# Nanobody mutants against a HEAT repeat domain-containing protein

Target, a HEAT repeat domain-containing protein (possibly one domain of it): MNTDKRDELFDRLQHWFGDSEAANWNEYTTEQVAKGVLGAFTPTQWQRLGETLLSRPEYWQQRCAVSLGELRTPPAIALLKRLLADSPYLDVRIMAIYELDWAEAAIEQRYAPCIQEVMDNLCAEDIEPELHSLLNKAESARL

Starting nanobody, numbered sequentially along the chain: DVQLQASGGGSVQAGGSLRLSCVASQNVSSFVLMGWYRQVPGSQRERVALIKHGGTRYAGSVEGRFTISRDNAKNSIYLQMNNLKPEDSAVYYCRARTFRNYWGQGTQVTVSS

Modelled complex:
Amino acid sequence: MNTDKRDELFDRLQHWFGDSEAANWNEYTTEQVAKGVLGAFTPTQWQRLGETLLSRPEYWQQRCAVSLGELRTPPAIALLKRLLADSPYLDVRIMAIYELDWAEAAIEQRYAPCIQEVMDNLCAEDIEPELHSLLNKAESARL
Amino acid sequence: DVQLQASGGGSVQAGGSLRLSCVASQNVSSFVLMGWYRQVPGSQRERVALIKHGGTRYAGSVEGRFTISRDNAKNSIYLQMNNLKPEDSAVYYCRARTFRNYWGQGTQVTVSS
């Protein structure tokens, strides 16, 4: 009946990501969230994050993306791929490519079109090596 | 806005060394990633060395010869380039990433045989 759930670890994630762009975010914050919060997520908490991530503001998705890339676990990689494919923000989709490339993540061939779409929204001189690298990896993947 | 100033380029004979510096206008710990890229006219820019809190990465062609480092107190990153080869000749750019990319002005490295 009541949909009000208390999830202290998920609330800590939301506290770290904040409620505005003005928060001070840095590499130490990224590490603390990745290792101290996301690293302790249960499958239920990962599911909750996945259900709400794409509706979050751009700054929230960006902070989440870099934290997922720092963590590099299978559920973190899966959400990075969701951000790449489905985020409404081009800058978030680009960031997901950078984090997937840094993680040396395996990437399925089906992601090649969405990586190409991101690249098509950039001037050729602005396309970074990381975008080419992940696209080539997806295009070469067997599945 | 973030400004990056690269320096330390020059001419050197093969086998020599150079050290590139890049000074940021803000605390380098606020960047998600920093690094060095290089470009030869007519070619795509290529990754050389990257650094973030969790580690470093090098292009295969420079691994063992180049070392990236960071000095938070000076808001700087460095590229120590040893055993330079003519194929290392390029314009070297430093890069910093927050949620946006920032590029420094290039610094020319020329290695003569």
């Amino acid at each position: 009946m009541n949909t009000d759930k208390r999830d202290e670890l998920f609330d800590r994630l939301q506290h770290w990501f904040g409620d505005s762009e003005a928060a001070n975010w840095n590499e130490y914050t990224t590490e603390q969230v990745a290792k101290g919060v996301l690293g302790a997520f249960t499958p239920t908490q990962w599911q909750r994050l996945g259900e709400t991530l794409l509706s979050r503001p751009e700054y929230w998705q960006q902070r989440c993306a870099v934290s997922l890339g720092e963590l590099r676990t299978p559920p973190a990689i899966a959400l990075l791929k969701r951000l790449l494919a489905d985020s409404p923000y081009l800058d978030v989709r680009i960031m997901a490519i950078y984090e997937l490339d840094w993680a040396e993540a395996a990437i399925e061939q089906r992601y090649a079109p969405c990586i190409q779409e991101v690249m098509d929204n950039l001037c050729a001189e602005d396309i970074e090596p990381e975008l080419h690298s992940l696209l080539n990896k997806a295009e070469s993947a067997r599945l | 806005d973030v400004q990056l100033q690269a320096s330390g380029g020059g001419s050197v004979q093969a086998g020599g060394s150079l050290r590139l510096s890049c000074v940021a206008s803000q605390n380098v710990s606020s960047f998600v990633l920093m690094g060095w890229y290089r470009q030869v006219p007519g070619s795509q820019r290529e990754r050389v060395a990257l650094i973030k809190h969790g580690g470093t990465r090098y292009a295969g062609s420079v691994e063992g010869r180049f070392t990236i480092s960071r000095d938070n107190a000076k808001n700087s990153i460095y590229l120590q380039m040893n055993n330079l080869k003519p194929e290392d000749s390029a314009v070297y750019y430093c890069r910093a990433r927050t949620f946006r990319n920032y590029w420094g002005q290039g610094t020319q490295v020329t290695v003569s045989s």

All structures and outcomes here are computational predictions, with no experimental measurement behind them.

## Mutant 1

Introducing Leu50Phe and Arg57Lys into the binder's CDR2 decreases its predicted affinity for the target. Phe50 rests against target Trp102, as leucine does. Lys57 keeps arginine's hydrogen bond to the Trp102 backbone and its salt bridge with target Glu104. Elsewhere, binder His53 loses contact with target Tyr28, but these similar interfaces offer no clear explanation for the decline. The starting sequence remains the working design.

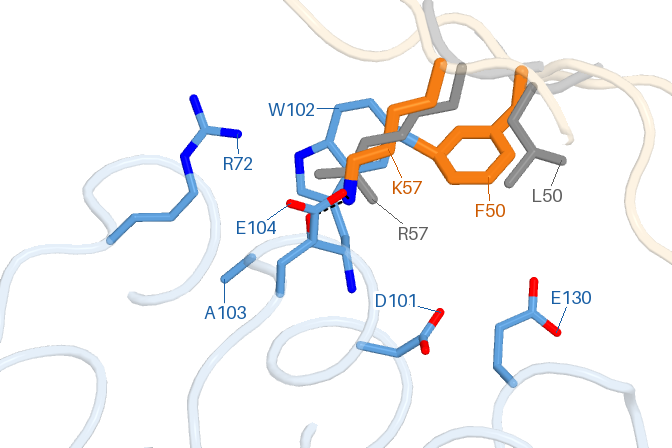
Arg57Lys and Leu50Phe near target Trp102 and Glu104, with old side chains in gray, new ones in orange and target residues in blue. Throughout, dashed lines are the polar contacts of just the one model drawn; the text goes by what most predictions agree on, which may be fewer bonds.

## Mutant 2

The His53Asn, Arg57Val and Arg97Lys variant is expected to bind far less tightly than the working design. No reliable binding arrangement emerges, so only the original contacts can be described. In CDR2, His53 hydrogen-bonds to target Glu31 and Arg57 pairs with target Glu104, while Arg97 in CDR3 pairs with target Glu99. Valine cannot form a salt bridge, and disturbing all three anchors at once may be too much. None of the mutations is kept.

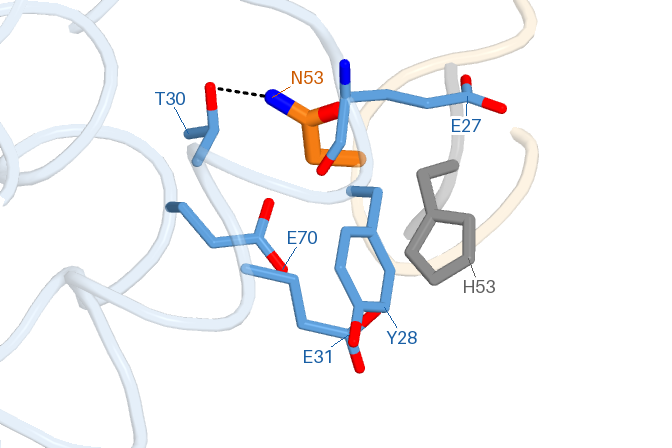
His53Asn with target Glu27, Tyr28 and Glu31.

## Mutant 3

There is reason to expect that Ser29His and Arg97Tyr together make binding stronger. In CDR1, His29 retains serine's backbone hydrogen bond with target Glu27 and its packing against target Tyr28, now offering a ring to that aromatic neighbor. Tyr97 gives up the salt bridge with target Glu99 but spreads its packing from target Tyr98 to Met95 and Trp102. Binder Lys52 also switches from target Glu99 to Glu70. Either new ring could account for the gain, and both enter the working design.

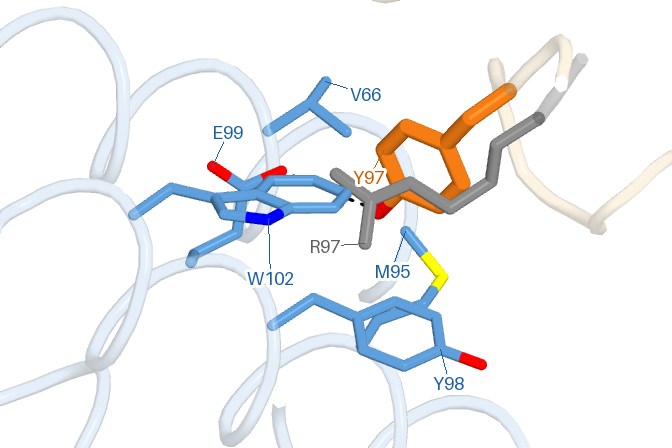
Arg97Tyr among target Met95, Tyr98, Glu99 and Trp102.

## Mutant 4

The predicted effect of His29Asp and His53Arg on affinity is detrimental. Asp29 only grazes target Asn26 and Glu27, losing both the backbone hydrogen bond and the contact with target Tyr28. Arg53 forms a salt bridge with target Glu31 but also leaves Tyr28. A carboxylate beside Glu27 is a plausible liability, though this pair cannot separate the two effects. The working design stands.

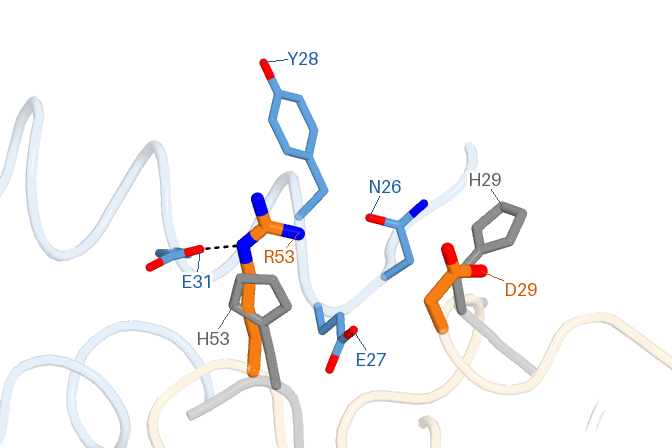
His53Arg and His29Asp beside target Asn26, Glu27, Tyr28 and Glu31.

## Mutant 5

For the His53Arg and Asn101Asp variant, predicted affinity declines. This time Arg53 preserves histidine's packing on target Glu27, Tyr28 and Glu31 while forming the Glu31 salt bridge. In CDR3, Asn101 hydrogen-bonds to target Tyr98 and Glu128. Aspartate keeps only the Tyr98 bond and brings a negative charge close to Glu128, so repulsion there is the likelier cost. Neither mutation is carried forward.

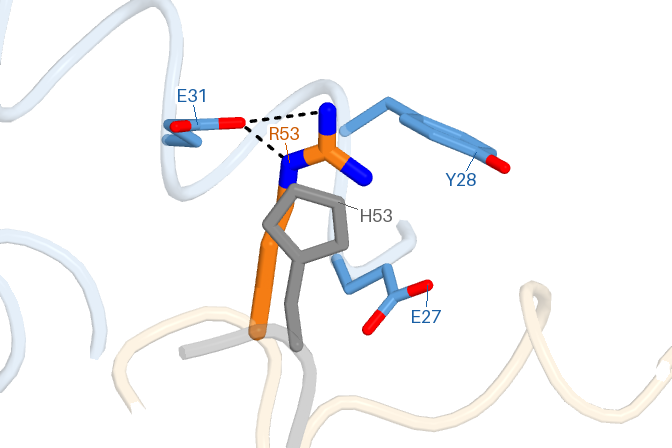
His53Arg next to target Glu27, Tyr28 and Glu31.

## Mutant 6

The binder with His29Asp and Tyr58Asp is predicted to underperform the working design. Position 58, in CDR2, has no consistent contact with the target as either residue. Asp29 again loses the backbone hydrogen bond to target Glu27, and both it and binder His53 lose their packing on target Tyr28. This points toward position 29, although an indirect effect of Asp58 remains possible. Both mutations are dropped.

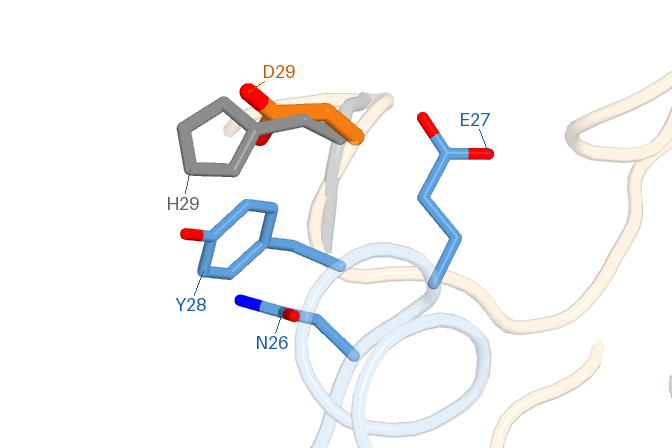
His29Asp near target Asn26, Glu27 and Tyr28.

## Mutant 7

Introducing His53Arg, Tyr97Arg and Thr98Asn increases the binder's predicted affinity. Arg53 forms the salt bridge with target Glu31 and stays against target Tyr28. Restoring Arg97 exchanges some packing for the original salt bridge with target Glu99, which binder Lys52 also rejoins. At binder position 98 in CDR3, threonine only brushes target Val66 and Met95, and asparagine makes no lasting contact.

Better charge pairing with the acidic surface is a reasonable interpretation, but no mutation is isolated. Arg53 also appears in mutants 4 and 5, so it does not ensure a gain. All three mutations enter the working design.

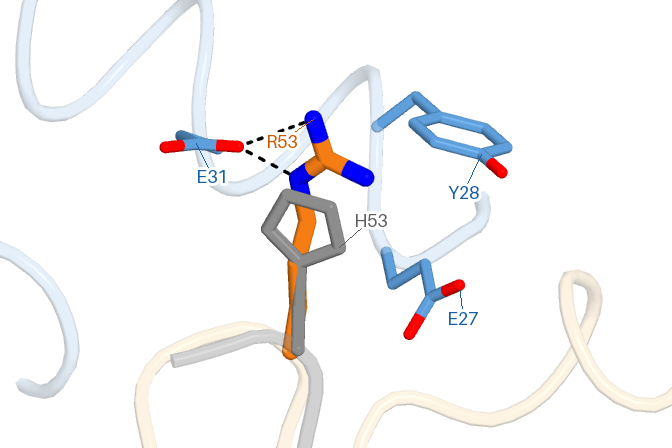
His53Arg alongside target Glu27, Tyr28 and Glu31.

## Mutant 8

The Val32Phe and Leu33Ile variant should, by prediction, bind more tightly than the working design. Both positions lie in CDR1. Val32 sits at the edge of contact with the target, whereas the larger Phe32 packs against target Trp25, Asn26 and Val66. Ile33 keeps leucine's contact with target Trp102. Filling a partly hydrophobic space with the phenyl ring probably helps, even though binder Lys52 loses its salt bridge with target Glu99. Both mutations join the working design.

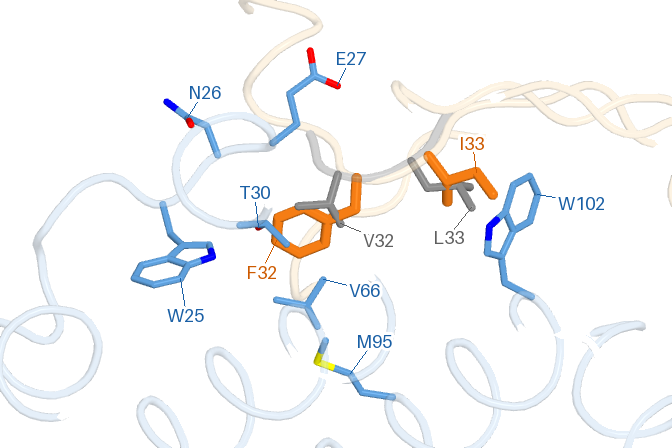
Val32Phe and Leu33Ile with target Trp25, Asn26, Val66 and Trp102.

## Mutant 9

There is reason to expect that His29Asp and Phe32Val make binding much weaker. In the working design, His29 now packs against and hydrogen-bonds to target Glu27 and Tyr28. Asp29 retains only the backbone bond with Glu27. Val32 reaches target Val66 but not Trp25 or Asn26. Removing both rings strips much of CDR1's contact with this region, which likely explains the large drop. The working design is unchanged.

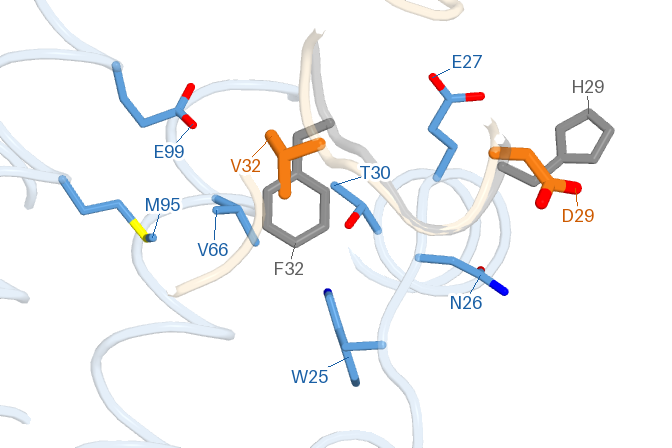
Phe32Val and His29Asp near target Trp25, Asn26, Glu27 and Val66.

## Mutant 10

Little or no effect on affinity is expected from Ile33Phe and Arg97Tyr. Phe33 packs on target Tyr98 in place of Trp102. Tyr97 keeps its contact with Tyr98 and adds target Met95, but cannot form the salt bridge with target Glu99. Binder Lys52 takes up that pairing, so the exchanges may roughly cancel. The working design keeps Ile33 and Arg97.

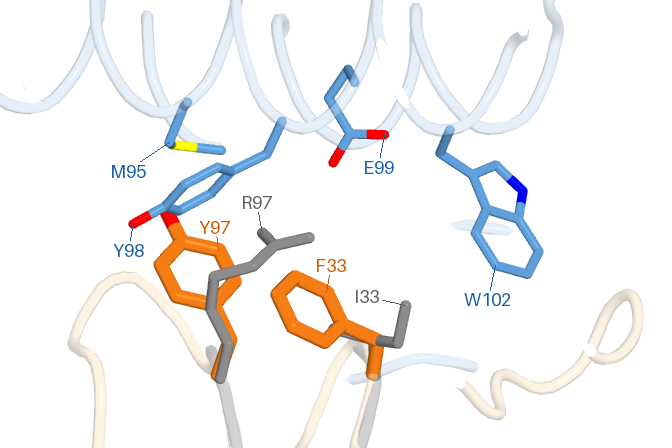
Arg97Tyr and Ile33Phe among target Met95, Tyr98, Glu99 and Trp102.

## Mutant 11

For the His29Asp, Phe32Val and Arg97Tyr variant, predicted affinity declines sharply. Asp29 holds on to target Glu27 but loses target Tyr28. Val32 touches target Met95 instead of the Trp25, Asn26 and Val66 patch. Tyr97 packs only on target Tyr98, without arginine's salt bridge. Adding tyrosine therefore does not rescue the CDR1 mutations of mutant 9, and none of the three is kept.

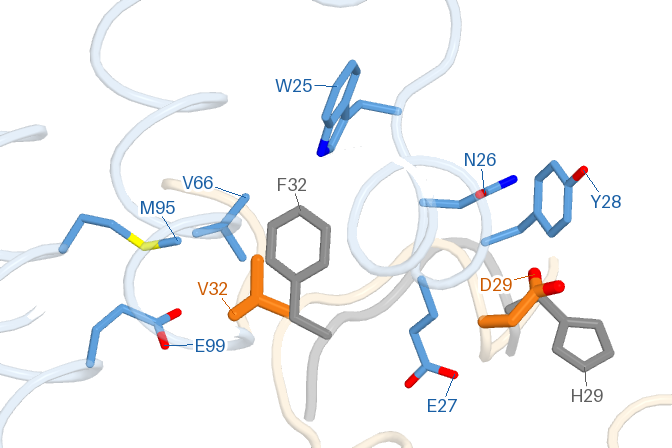
Phe32Val and His29Asp with target Trp25, Glu27, Tyr28, Val66 and Met95.

## Mutant 12

The binder with Phe32Val and Arg97Tyr is predicted to underperform the working design. Val32 again loses target Trp25 and Asn26, while Tyr97 trades the salt bridge with target Glu99 for packing on target Trp102. Since Tyr97 is tolerated in mutant 10, the missing phenyl ring is the likelier cause.

The decline is smaller than in mutant 11, which differs only by His29Asp. That comparison isolates a predicted penalty for aspartate at position 29. The working design stays as it is.

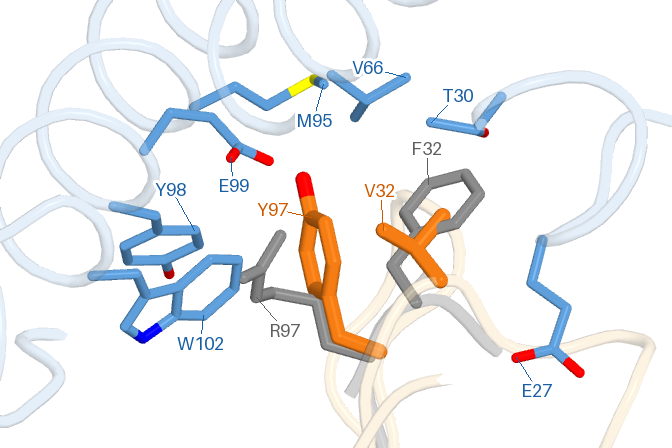
Phe32Val and Arg97Tyr near target Val66, Tyr98, Glu99 and Trp102.

## Mutant 13

Introducing His29Asp and Ile33Phe greatly decreases the binder's predicted affinity. Asp29 keeps only its backbone hydrogen bond with target Glu27, and binder Arg53 also loses contact with target Tyr28. Phe33 moves from target Trp102 to Tyr98, as it does without a net penalty in mutant 10. Aspartate is thus the stronger suspect, even with binder Phe32 present. Neither mutation is retained.

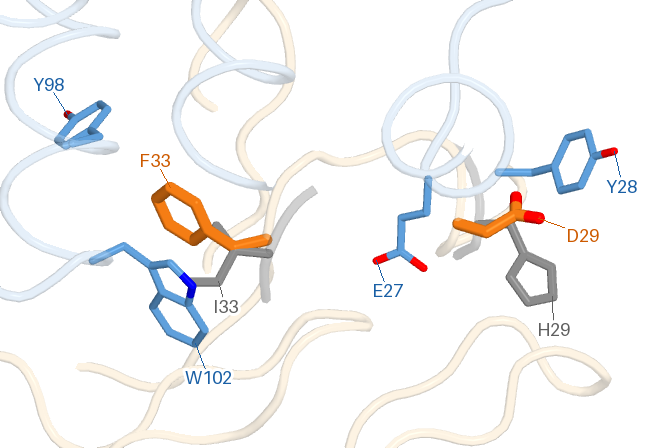
His29Asp and Ile33Phe with target Glu27, Tyr28, Tyr98 and Trp102.

## Mutant 14

The Ile33Phe and Met34Leu variant is expected to bind less tightly than the working design. Phe33 keeps isoleucine's contact with target Trp102 and adds Tyr98 and Glu99, while neither residue at binder position 34 consistently touches the target. Binder His29, however, loses hydrogen bonds to target Glu27 and Tyr28. The mutations may subtly reposition CDR1, costing more than the extra packing returns. Both are set aside.

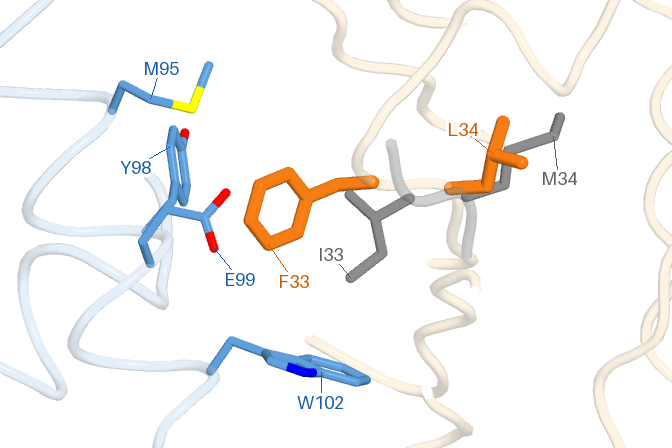
Ile33Phe and Met34Leu near target Tyr98, Glu99 and Trp102.

## Mutant 15

There is reason to expect that Phe32Pro and Phe99Tyr make binding far weaker. The mutant cannot be placed on the target with confidence. In the working design, Phe99 in CDR3 nestles among target Trp25, Gln62, Arg63, Val66 and Met95, sharing Trp25 and Val66 with binder Phe32. Proline removes an aromatic ring and constrains the backbone, while tyrosine adds a hydroxyl that this site may not accommodate. Either could be responsible, and both phenylalanines stay.

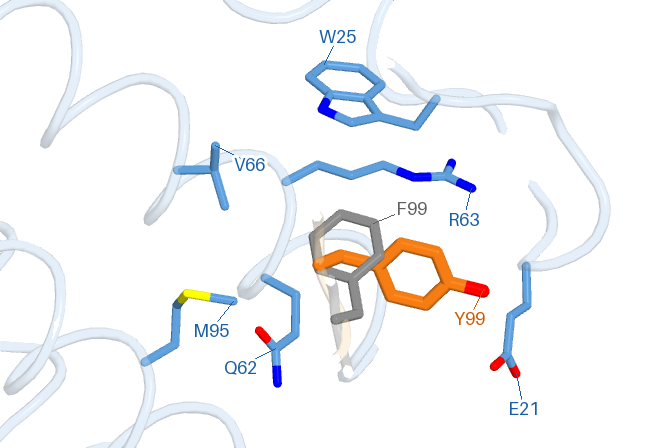
Phe99Tyr among target Trp25, Gln62, Arg63, Val66 and Met95.

## Mutant 16

The predicted effect of Ile33Val and Arg57Ser on affinity is strongly detrimental. Val33 still packs on target Trp102. Ser57 loses all of arginine's steady contacts: the hydrogen bond to the Trp102 backbone, the salt bridge with target Glu104 and the packing against both. Binder Arg47 also loses contacts with target Pro129, Glu130 and Ser133. A short, neutral residue at position 57 probably cannot anchor this side of the interface. The working design is retained.

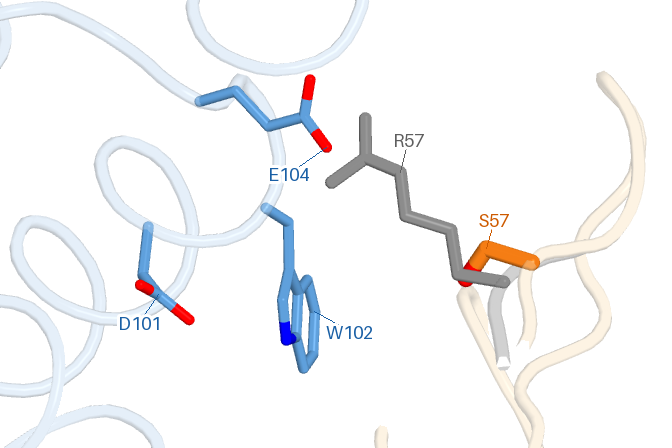
Arg57Ser beside target Asp101, Trp102 and Glu104.

## Mutant 17

For the Lys52Trp and Arg97Met variant, predicted affinity falls steeply. Trp52 in CDR2 packs on target Trp102 as lysine does, and Met97 stays against target Tyr98 without the salt bridge to target Glu99. The binder shifts on the target, with its Phe32 leaving target Asn26 and its Tyr37 switching hydrogen bonds from target Glu130 to Glu128. Tryptophan's bulk may force the shift, and removing both positive charges leaves neither position able to pair with Glu99. Neither mutation is adopted.

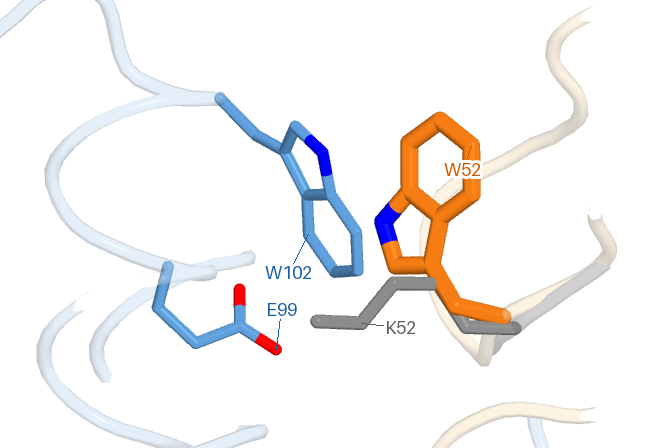
Lys52Trp near target Glu99 and Trp102, with the old binder laid onto the new pose.

## What the predictions favor

The best design overall is mutant 8, which differs from the start by Ser29His, Val32Phe, Leu33Ile, His53Arg and Thr98Asn. It has a confidently modelled interface and is predicted to bind far better than the starting nanobody.

Final sequence: DVQLQASGGGSVQAGGSLRLSCVASQNVHSFFIMGWYRQVPGSQRERVALIKRGGTRYAGSVEGRFTISRDNAKNSIYLQMNNLKPEDSAVYYCRARNFRNYWGQGTQVTVSS

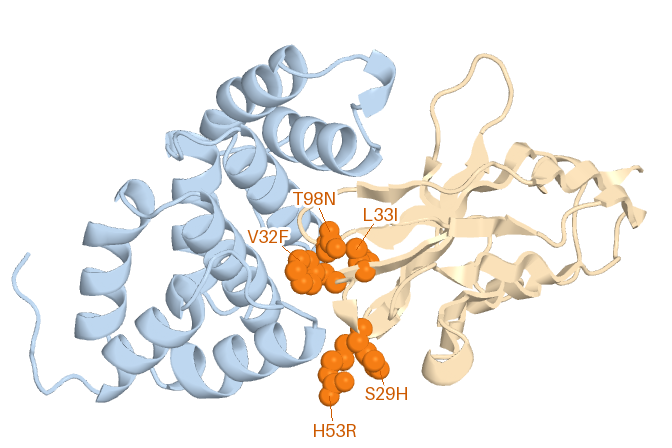
The whole final complex, with the target in pale blue, the binder in pale orange and side chains that differ from the start as orange spheres.

The predictions favor rings near the target's Trp25 to Tyr28 stretch. Binder His29 combines packing and hydrogen bonding at target Glu27 and Tyr28, while binder Phe32 and Phe99 share the patch around target Trp25 and Val66. Aliphatic Ile33 and Leu50 on the binder cover target Trp102.

Around these contacts, the acidic target favors long, positive side chains. Binder Arg53 pairs with target Glu31, Arg57 with Glu104 and Arg97 with Glu99, though tyrosine can serve at position 97 in some combinations. Binder Arg47, Arg70 and Arg95 add salt bridges, and binder Tyr37 and Asn101 supply hydrogen bonds, but these roles rest mainly on the modelled contacts.

The clearest thing to avoid is aspartate at binder position 29. With less certainty, because the mutations come in combination, the predictions also disfavor aspartate at binder position 101, small residues at 32 or 57, tyrosine at 99, and replacing both Lys52 and Arg97 with hydrophobic side chains.